Nanobody design against a MazG catalytic core domain

The target was the NTP pyrophosphohydrolase MazG putative catalytic core domain-containing protein from Sphaerotilaceae.

Target sequence: MATNYTAKQLCELAAELDAMAEALPVDAPGGEGKEYYKWCQALGGAASNLRLMAVQDIMADTSDPLSEIILATSEAKRTIARLKKFTRSVELIGDVLLLSTVIWLRKWSLVSPTFKELRADLKG

Starting nanobody, numbered sequentially along the chain: QVQLVESGGGLVQAGGSLRLSCAASGSSFDFTRLGWYRQAPGKERELVAAIFPLIGLTYYADSVKGRFTISRDNAKNTVYLQMNSLKPEDTAVYYCAARNIPSGKRYWGQGTQVTVSS

The predicted pose of the binder on its target:
Amino acid sequence: MATNYTAKQLCELAAELDAMAEALPVDAPGGEGKEYYKWCQALGGAASNLRLMAVQDIMADTSDPLSEIILATSEAKRTIARLKKFTRSVELIGDVLLLSTVIWLRKWSLVSPTFKELRADLKG
Amino acid sequence: QVQLVESGGGLVQAGGSLRLSCAASGSSFDFTRLGWYRQAPGKERELVAAIFPLIGLTYYADSVKGRFTISRDNAKNTVYLQMNSLKPEDTAVYYCAARNIPSGKRYWGQGTQVTVSS
């Protein structure tokens, strides 16, 4: 079953990735800042890729609406901003990066399982 | 169905080294995340190191950075954790974990004990 991923929605997801990168503690003591810098760069790159896709609407061969993915990504961003343990932040960032990557590569069969992982990590 | 089997744990003196191995078997070999977690008695399980193959990034917990190295051998479907300069606070049960693409499921090994004596 296919859903419409509009150019506007793809740009909205890209903006959430940029905002997530801004929320990362790249200046954290103990050397973690350098590690988060790599993750910030990955988020920015993923955002750029989604904007390149957003030249037109895409019929995505998945049942997961992009609006739900955007909402979950925004929740992950807020969760990362509140977390005291950076280990959990990396899991959420990894989920979001993987989801944006499978969308960018049009690996539609991987969208649903990747989205499930993000939802699961948000709950726990 | 995926099974993960850890090996390489044991007793080692502080300052020593161990290499943990985690062999994956089953019908799916496309992992989106491979990692090592550890759990010391009375503490929460914590992520030690992870590989995110599709996005090409690795992660290390601050407590092990510079001492531990995660790697994998795609041909053998095996992930490794090289642990150098071991400290008594590294004593824990180490668990291999994986997430695969077809199911989105998480898989855990049974764990391998690492004990670092002073």

All structures and binding outcomes here were predicted, not measured.

1. The first trial made L57Y (CDR2) and R106K (CDR3) in the starting nanobody. L57 had rested on target W39, and R106 had formed salt bridges with target E117 and D121. The variant was expected to be a much weaker binder than the parent, meaning the best design so far. It could not be placed reliably, so neither change could be singled out.

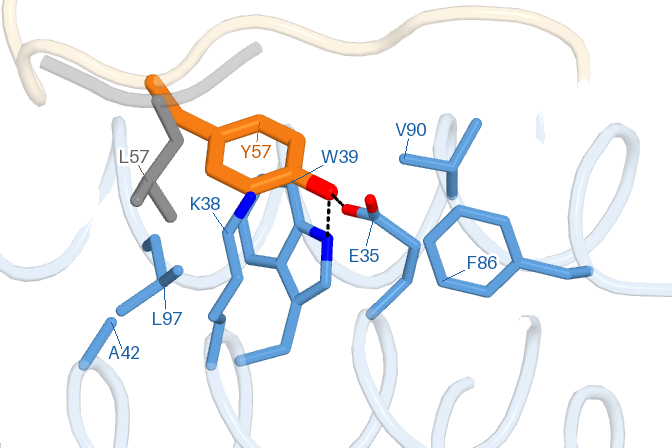
L57Y near target K38 and W39, with the old side chain gray, the new one orange and target residues blue. Throughout, dashed lines are the polar contacts of just the one model drawn; only those that persist from model to model count as bonds in the text.

2. L57Y returned with T32I (CDR1), F52L and Y59V (both CDR2). T32 had touched target L98, F52 target W39, V90 and G94, and Y59 target T87 and V90. A much weaker binder was expected, again without a dependable pose. Removing two aromatic rings may have left this hydrophobic patch poorly covered.

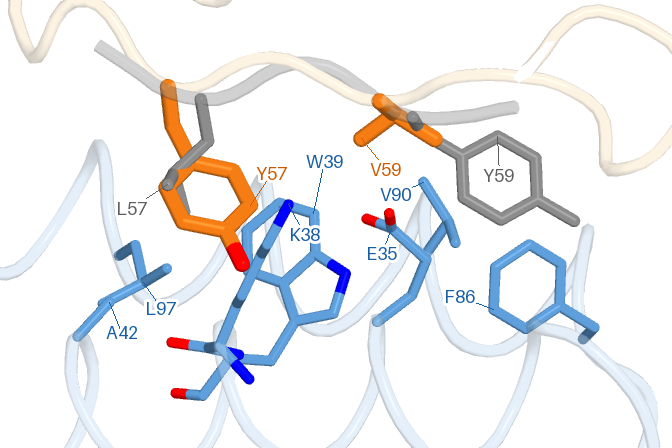
Y59V and L57Y near target W39, F86 and V90.

3. T32P and R106W replaced the threonine against target L98 and the arginine paired with target E117 and D121. This too was expected to bind much more weakly, and its position was uncertain. Proline may have distorted CDR1, though the tryptophan could equally have been responsible.

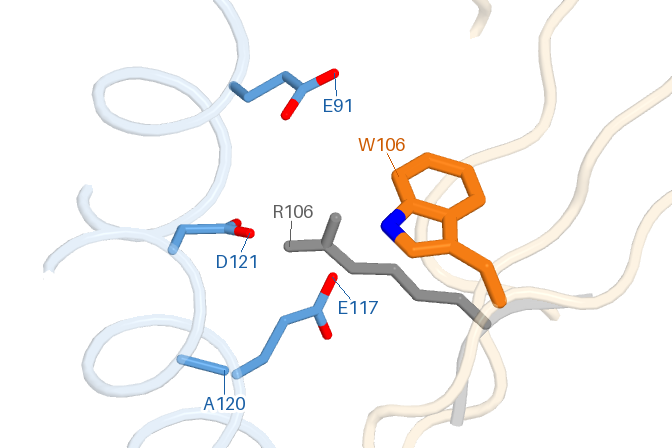
R106W near target E117 and D121.

4. Next came T32S, I55L (CDR2) and G104S (CDR3). T32 had met target L98, I55 had lain against target W39 and L97, and G104 had grazed target P113 and E117. The result was expected to be a stronger binder and became the parent. S32 only brushed L98, L55 kept L97, and S104 added a faint contact with target K116. Framework D62 no longer pressed against target E32, possibly easing repulsion between the acids.

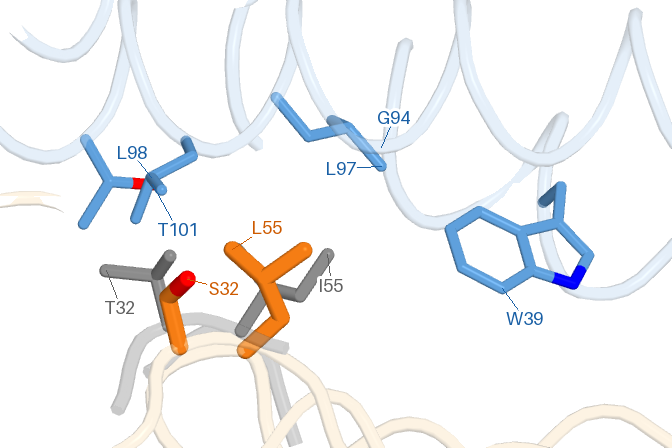
I55L and T32S near target L97, L98 and T101.

5. F52W was combined with I101L, P102L and S103T in CDR3. F52 had covered target W39, V90 and G94, I101 now touched target L98, P102 skimmed target L110 and P113, and S103 had no regular partner. Expected to be a stronger binder, this design was carried forward. W52 kept the same partners, perhaps covering them more fully, while L101 met L110 and T103 grazed target P113 and K116. L55 gained target T101 and S32 hydrogen-bonded to target E117, although salt bridges from R33 to target D95 and from R99 to target E91 and D95 disappeared.

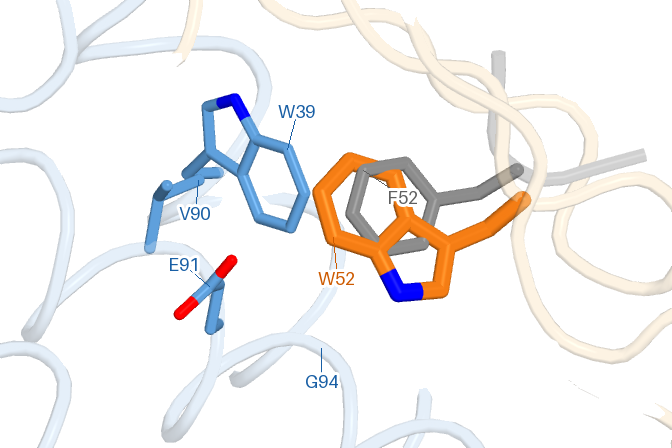
F52W near target W39, V90 and G94.

6. S32N, Y59N and L101V altered the serine bonded to target E117, the tyrosine on target F86 and V90, and the leucine on target L110. Much weaker binding was expected. V101 kept L110, but N32 lost the hydrogen bond and N59 held only V90, probably being too small and polar for that patch. Framework Y37 also lost its hydrogen bond to target E91.

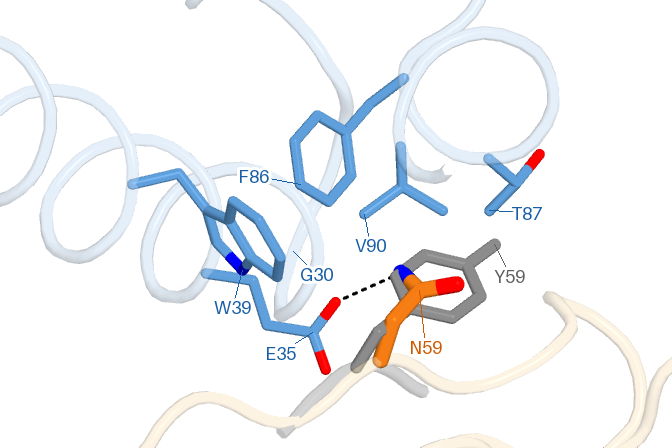
Y59N near target F86, T87 and V90.

7. L57F and L101F put rings in place of the leucines against target K38 and W39 and against target L110. The pair was expected to make a much weaker binder. F57 traded K38 for target A42, F101 added target L98, and R99 lost its salt bridge to target E117. The extra bulk may have shifted the fit.

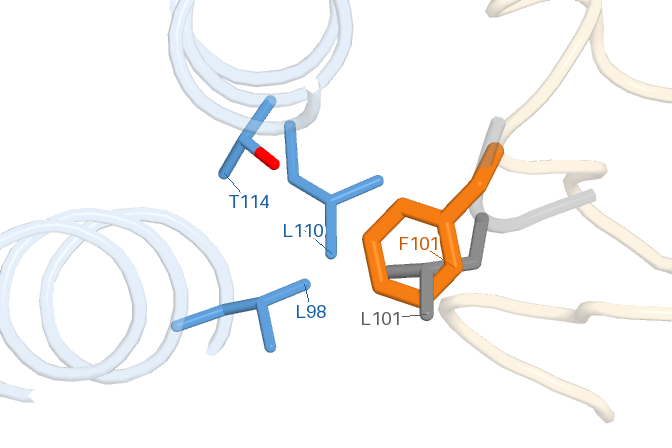
L101F near target L98 and L110.

8. Y59D and S104G removed the ring on target F86 and V90 and the serine against target E117. The expectation was a far weaker binder. D59 retained only V90, G104 scarcely reached E117, and the hydrogen bonds from S32 and Y37 vanished. A carboxylate probably suited the hydrophobic patch poorly.

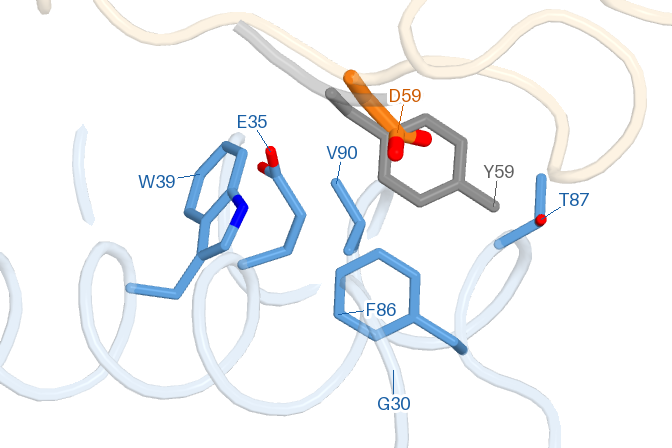
Y59D near target F86, T87 and V90.

9. This trial joined L57I, L102R and S104K. L57 had contacted target K38 and W39, L102 had brushed target L110 and P113, and S104 had touched target E117. The variant was expected to bind far more weakly. All those contacts survived and K104 also met P113, so the contacts did not explain the loss.

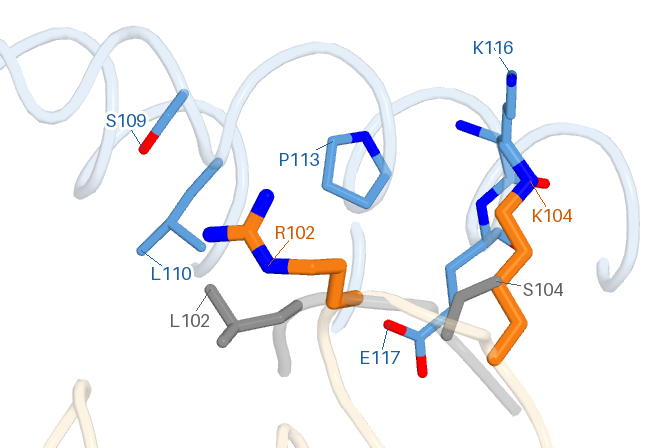
S104K and L102R near target L110, P113 and E117.

10. S32H, T58M (CDR2), L101Q and S104V were made together. S32 and S104 had engaged target E117, L101 had touched target L110, and T58 had made a backbone hydrogen bond to target K38. A considerably weaker binder was expected. H32 and V104 kept E117, but the K38 bond was lost, as was the salt bridge from R33 to target D121. Polar Q101 may also have been a poorer partner for L110.

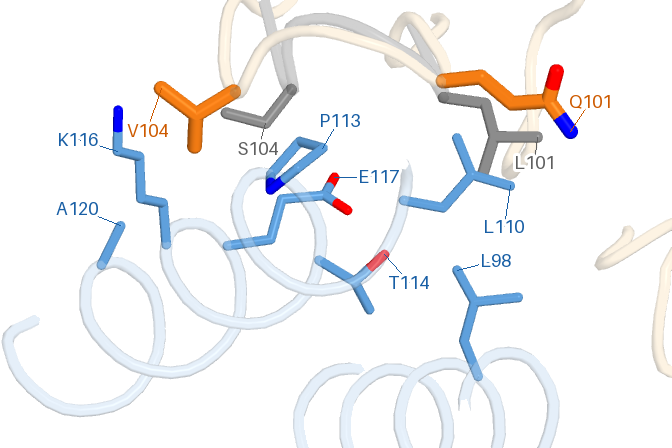
S104V and L101Q near target L110, K116 and E117.

11. L55T and R99Y (CDR3) replaced the leucine against target L97, L98 and T101 and the arginine bridging target E117 and D121. The design was expected to be a much weaker binder and had no trustworthy placement. It plausibly suffered from losing both hydrophobic surface and a complementary charge.

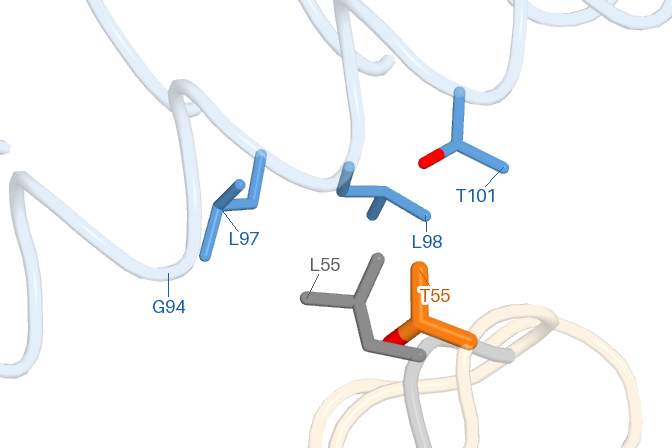
L55T near target L97, L98 and T101.

12. S32G and L55P changed the serine bonded to target E117 and the leucine on target L97, L98 and T101. Binding was expected to be far weaker. G32 only grazed E117, and P55 made no lasting contact, although neighbouring P53 reached L98. Both new residues were probably too short to fill their predecessors' roles.

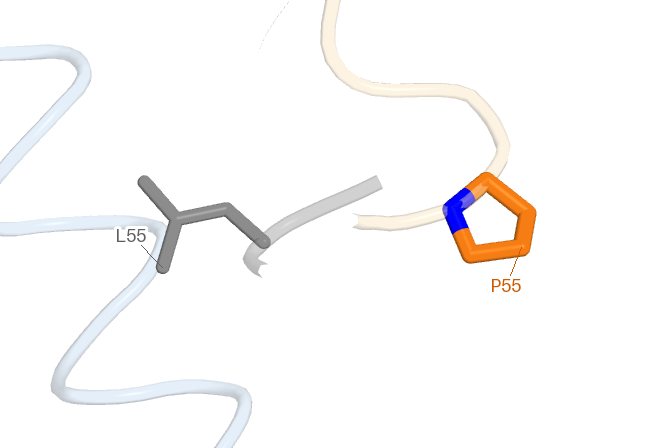
L55P, with the old binder overlaid on the new pose and no target residue near enough to draw.

13. The reversions W52F and L55I accompanied R99K and T103D. W52 had covered target W39, V90 and G94, L55 had met target L97, L98 and T101, R99 had bridged target E117 and D121, and T103 had skimmed target P113 and K116. Together they were expected to give a much weaker binder. F52 and K99 kept those partners, but I55 exchanged L98 and T101 for W39, and D103 lost touch. K99 even added target E91, suggesting that extra salt bridges could not replace hydrophobic fit.

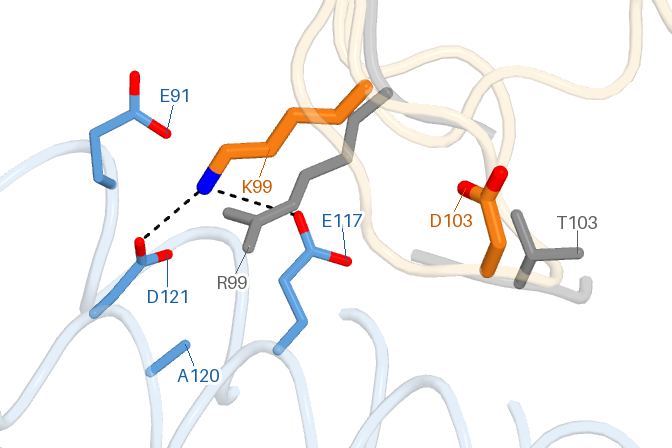
R99K and T103D, with target E91, E117 and D121.

14. S28I (CDR1), S104A and R106L followed. S104 had lain against target E117, while neither S28 nor, by now, R106 had a consistent partner. This was expected to be a far weaker binder. I28 and L106 stayed clear of the target, and A104 touched target K116 instead of E117. Losing the hydroxyl beside that acid may have mattered.

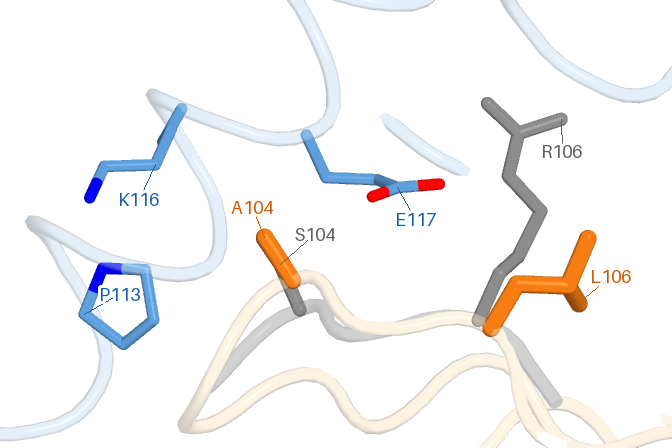
S104A and R106L, with target P113, K116 and E117.

15. L55Y and Y59L swapped the leucine on target L97, L98 and T101 with the tyrosine on target F86 and V90. The swap was expected to yield a much weaker binder, and no reliable pose emerged. Each patch may have required a particular shape as well as hydrophobicity.

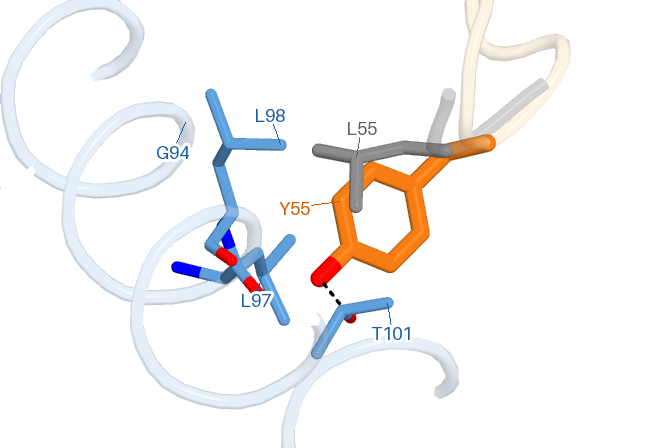
L55Y near target L97, L98 and T101.

16. D30N (CDR1) was paired with R106L, both at positions lacking regular target contact. The variant was expected to be a stronger binder and became the parent. Neither new residue engaged the target, but R33 moved its salt bridge from target E91 to D95, and Y37 settled against E91. Any benefit was presumably indirect, perhaps from removing an acid near an acidic surface. R106L alone was now an unlikely explanation for trial 14.

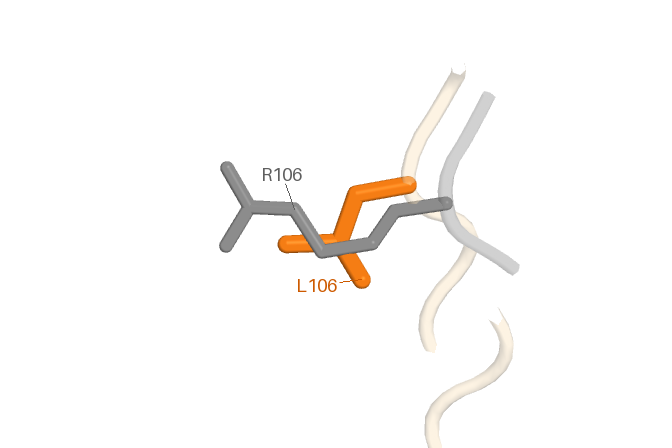
R106L, with no target residue near enough to draw.

17. R33S (CDR1), Y59M, T103D and S104G were combined. R33 had bridged target D95, E117 and D121, and Y59 had covered target F86, T87 and V90, hydrogen-bonding to T87. T103 and S104 had lain near target P113 and K116, with S104 also against E117. A much weaker binder was expected. S33 lost every salt bridge, M59 kept its neighbours without the hydrogen bond, and D103 and G104 merely brushed P113. Leaving the target's acids with one arginine fewer was a likely cause.

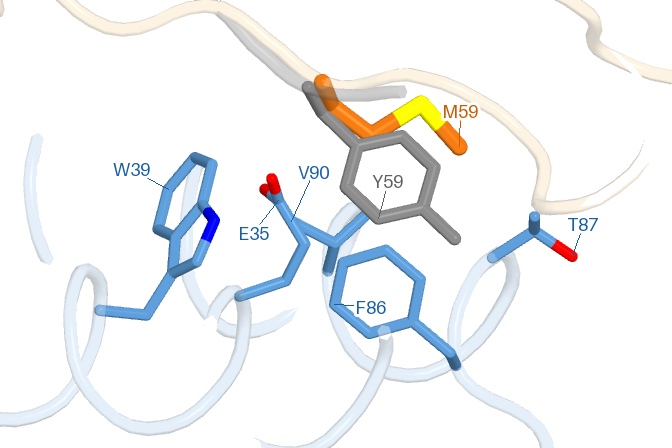
Y59M near target F86, T87 and V90.

The best design came from trial 16 and carried D30N, T32S, F52W, I55L, I101L, P102L, S103T, G104S and R106L. It had a confidently predicted interface and was expected to be a much stronger binder than the starting nanobody.

Final sequence: QVQLVESGGGLVQAGGSLRLSCAASGSSFNFSRLGWYRQAPGKERELVAAIWPLLGLTYYADSVKGRFTISRDNAKNTVYLQMNSLKPEDTAVYYCAARNLLTSKLYWGQGTQVTVSS

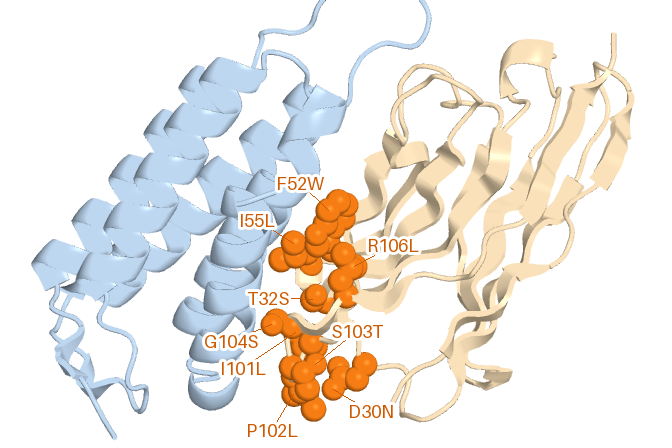
The final complex, with the target pale blue, the binder pale orange and side chains differing from the start as orange spheres.

Because changes always came in groups, the preferences at single positions remained inferences. On the target's hydrophobic surface, the predictions favored binder W52 over target W39, V90 and G94, and Y59 against target F86, T87 and V90. They favored leucines at binder positions 54 and 55 along target L97, L98 and T101, at 57 against target K38 and W39, and at 101 against target L110. The target's acids were best met by binder R33 and R99 across D95, E117 and D121, small serines at 32 and 104 beside E117, and Y37 at E91. Binder T58 and K65 added polar contacts with target K38 and E35. The predictions disfavored designs that lost the tyrosine at 59 or either of those arginines, put proline at 32 or 55, or replaced the leucines at 55, 57 and 101 with aromatic, polar or β-branched residues.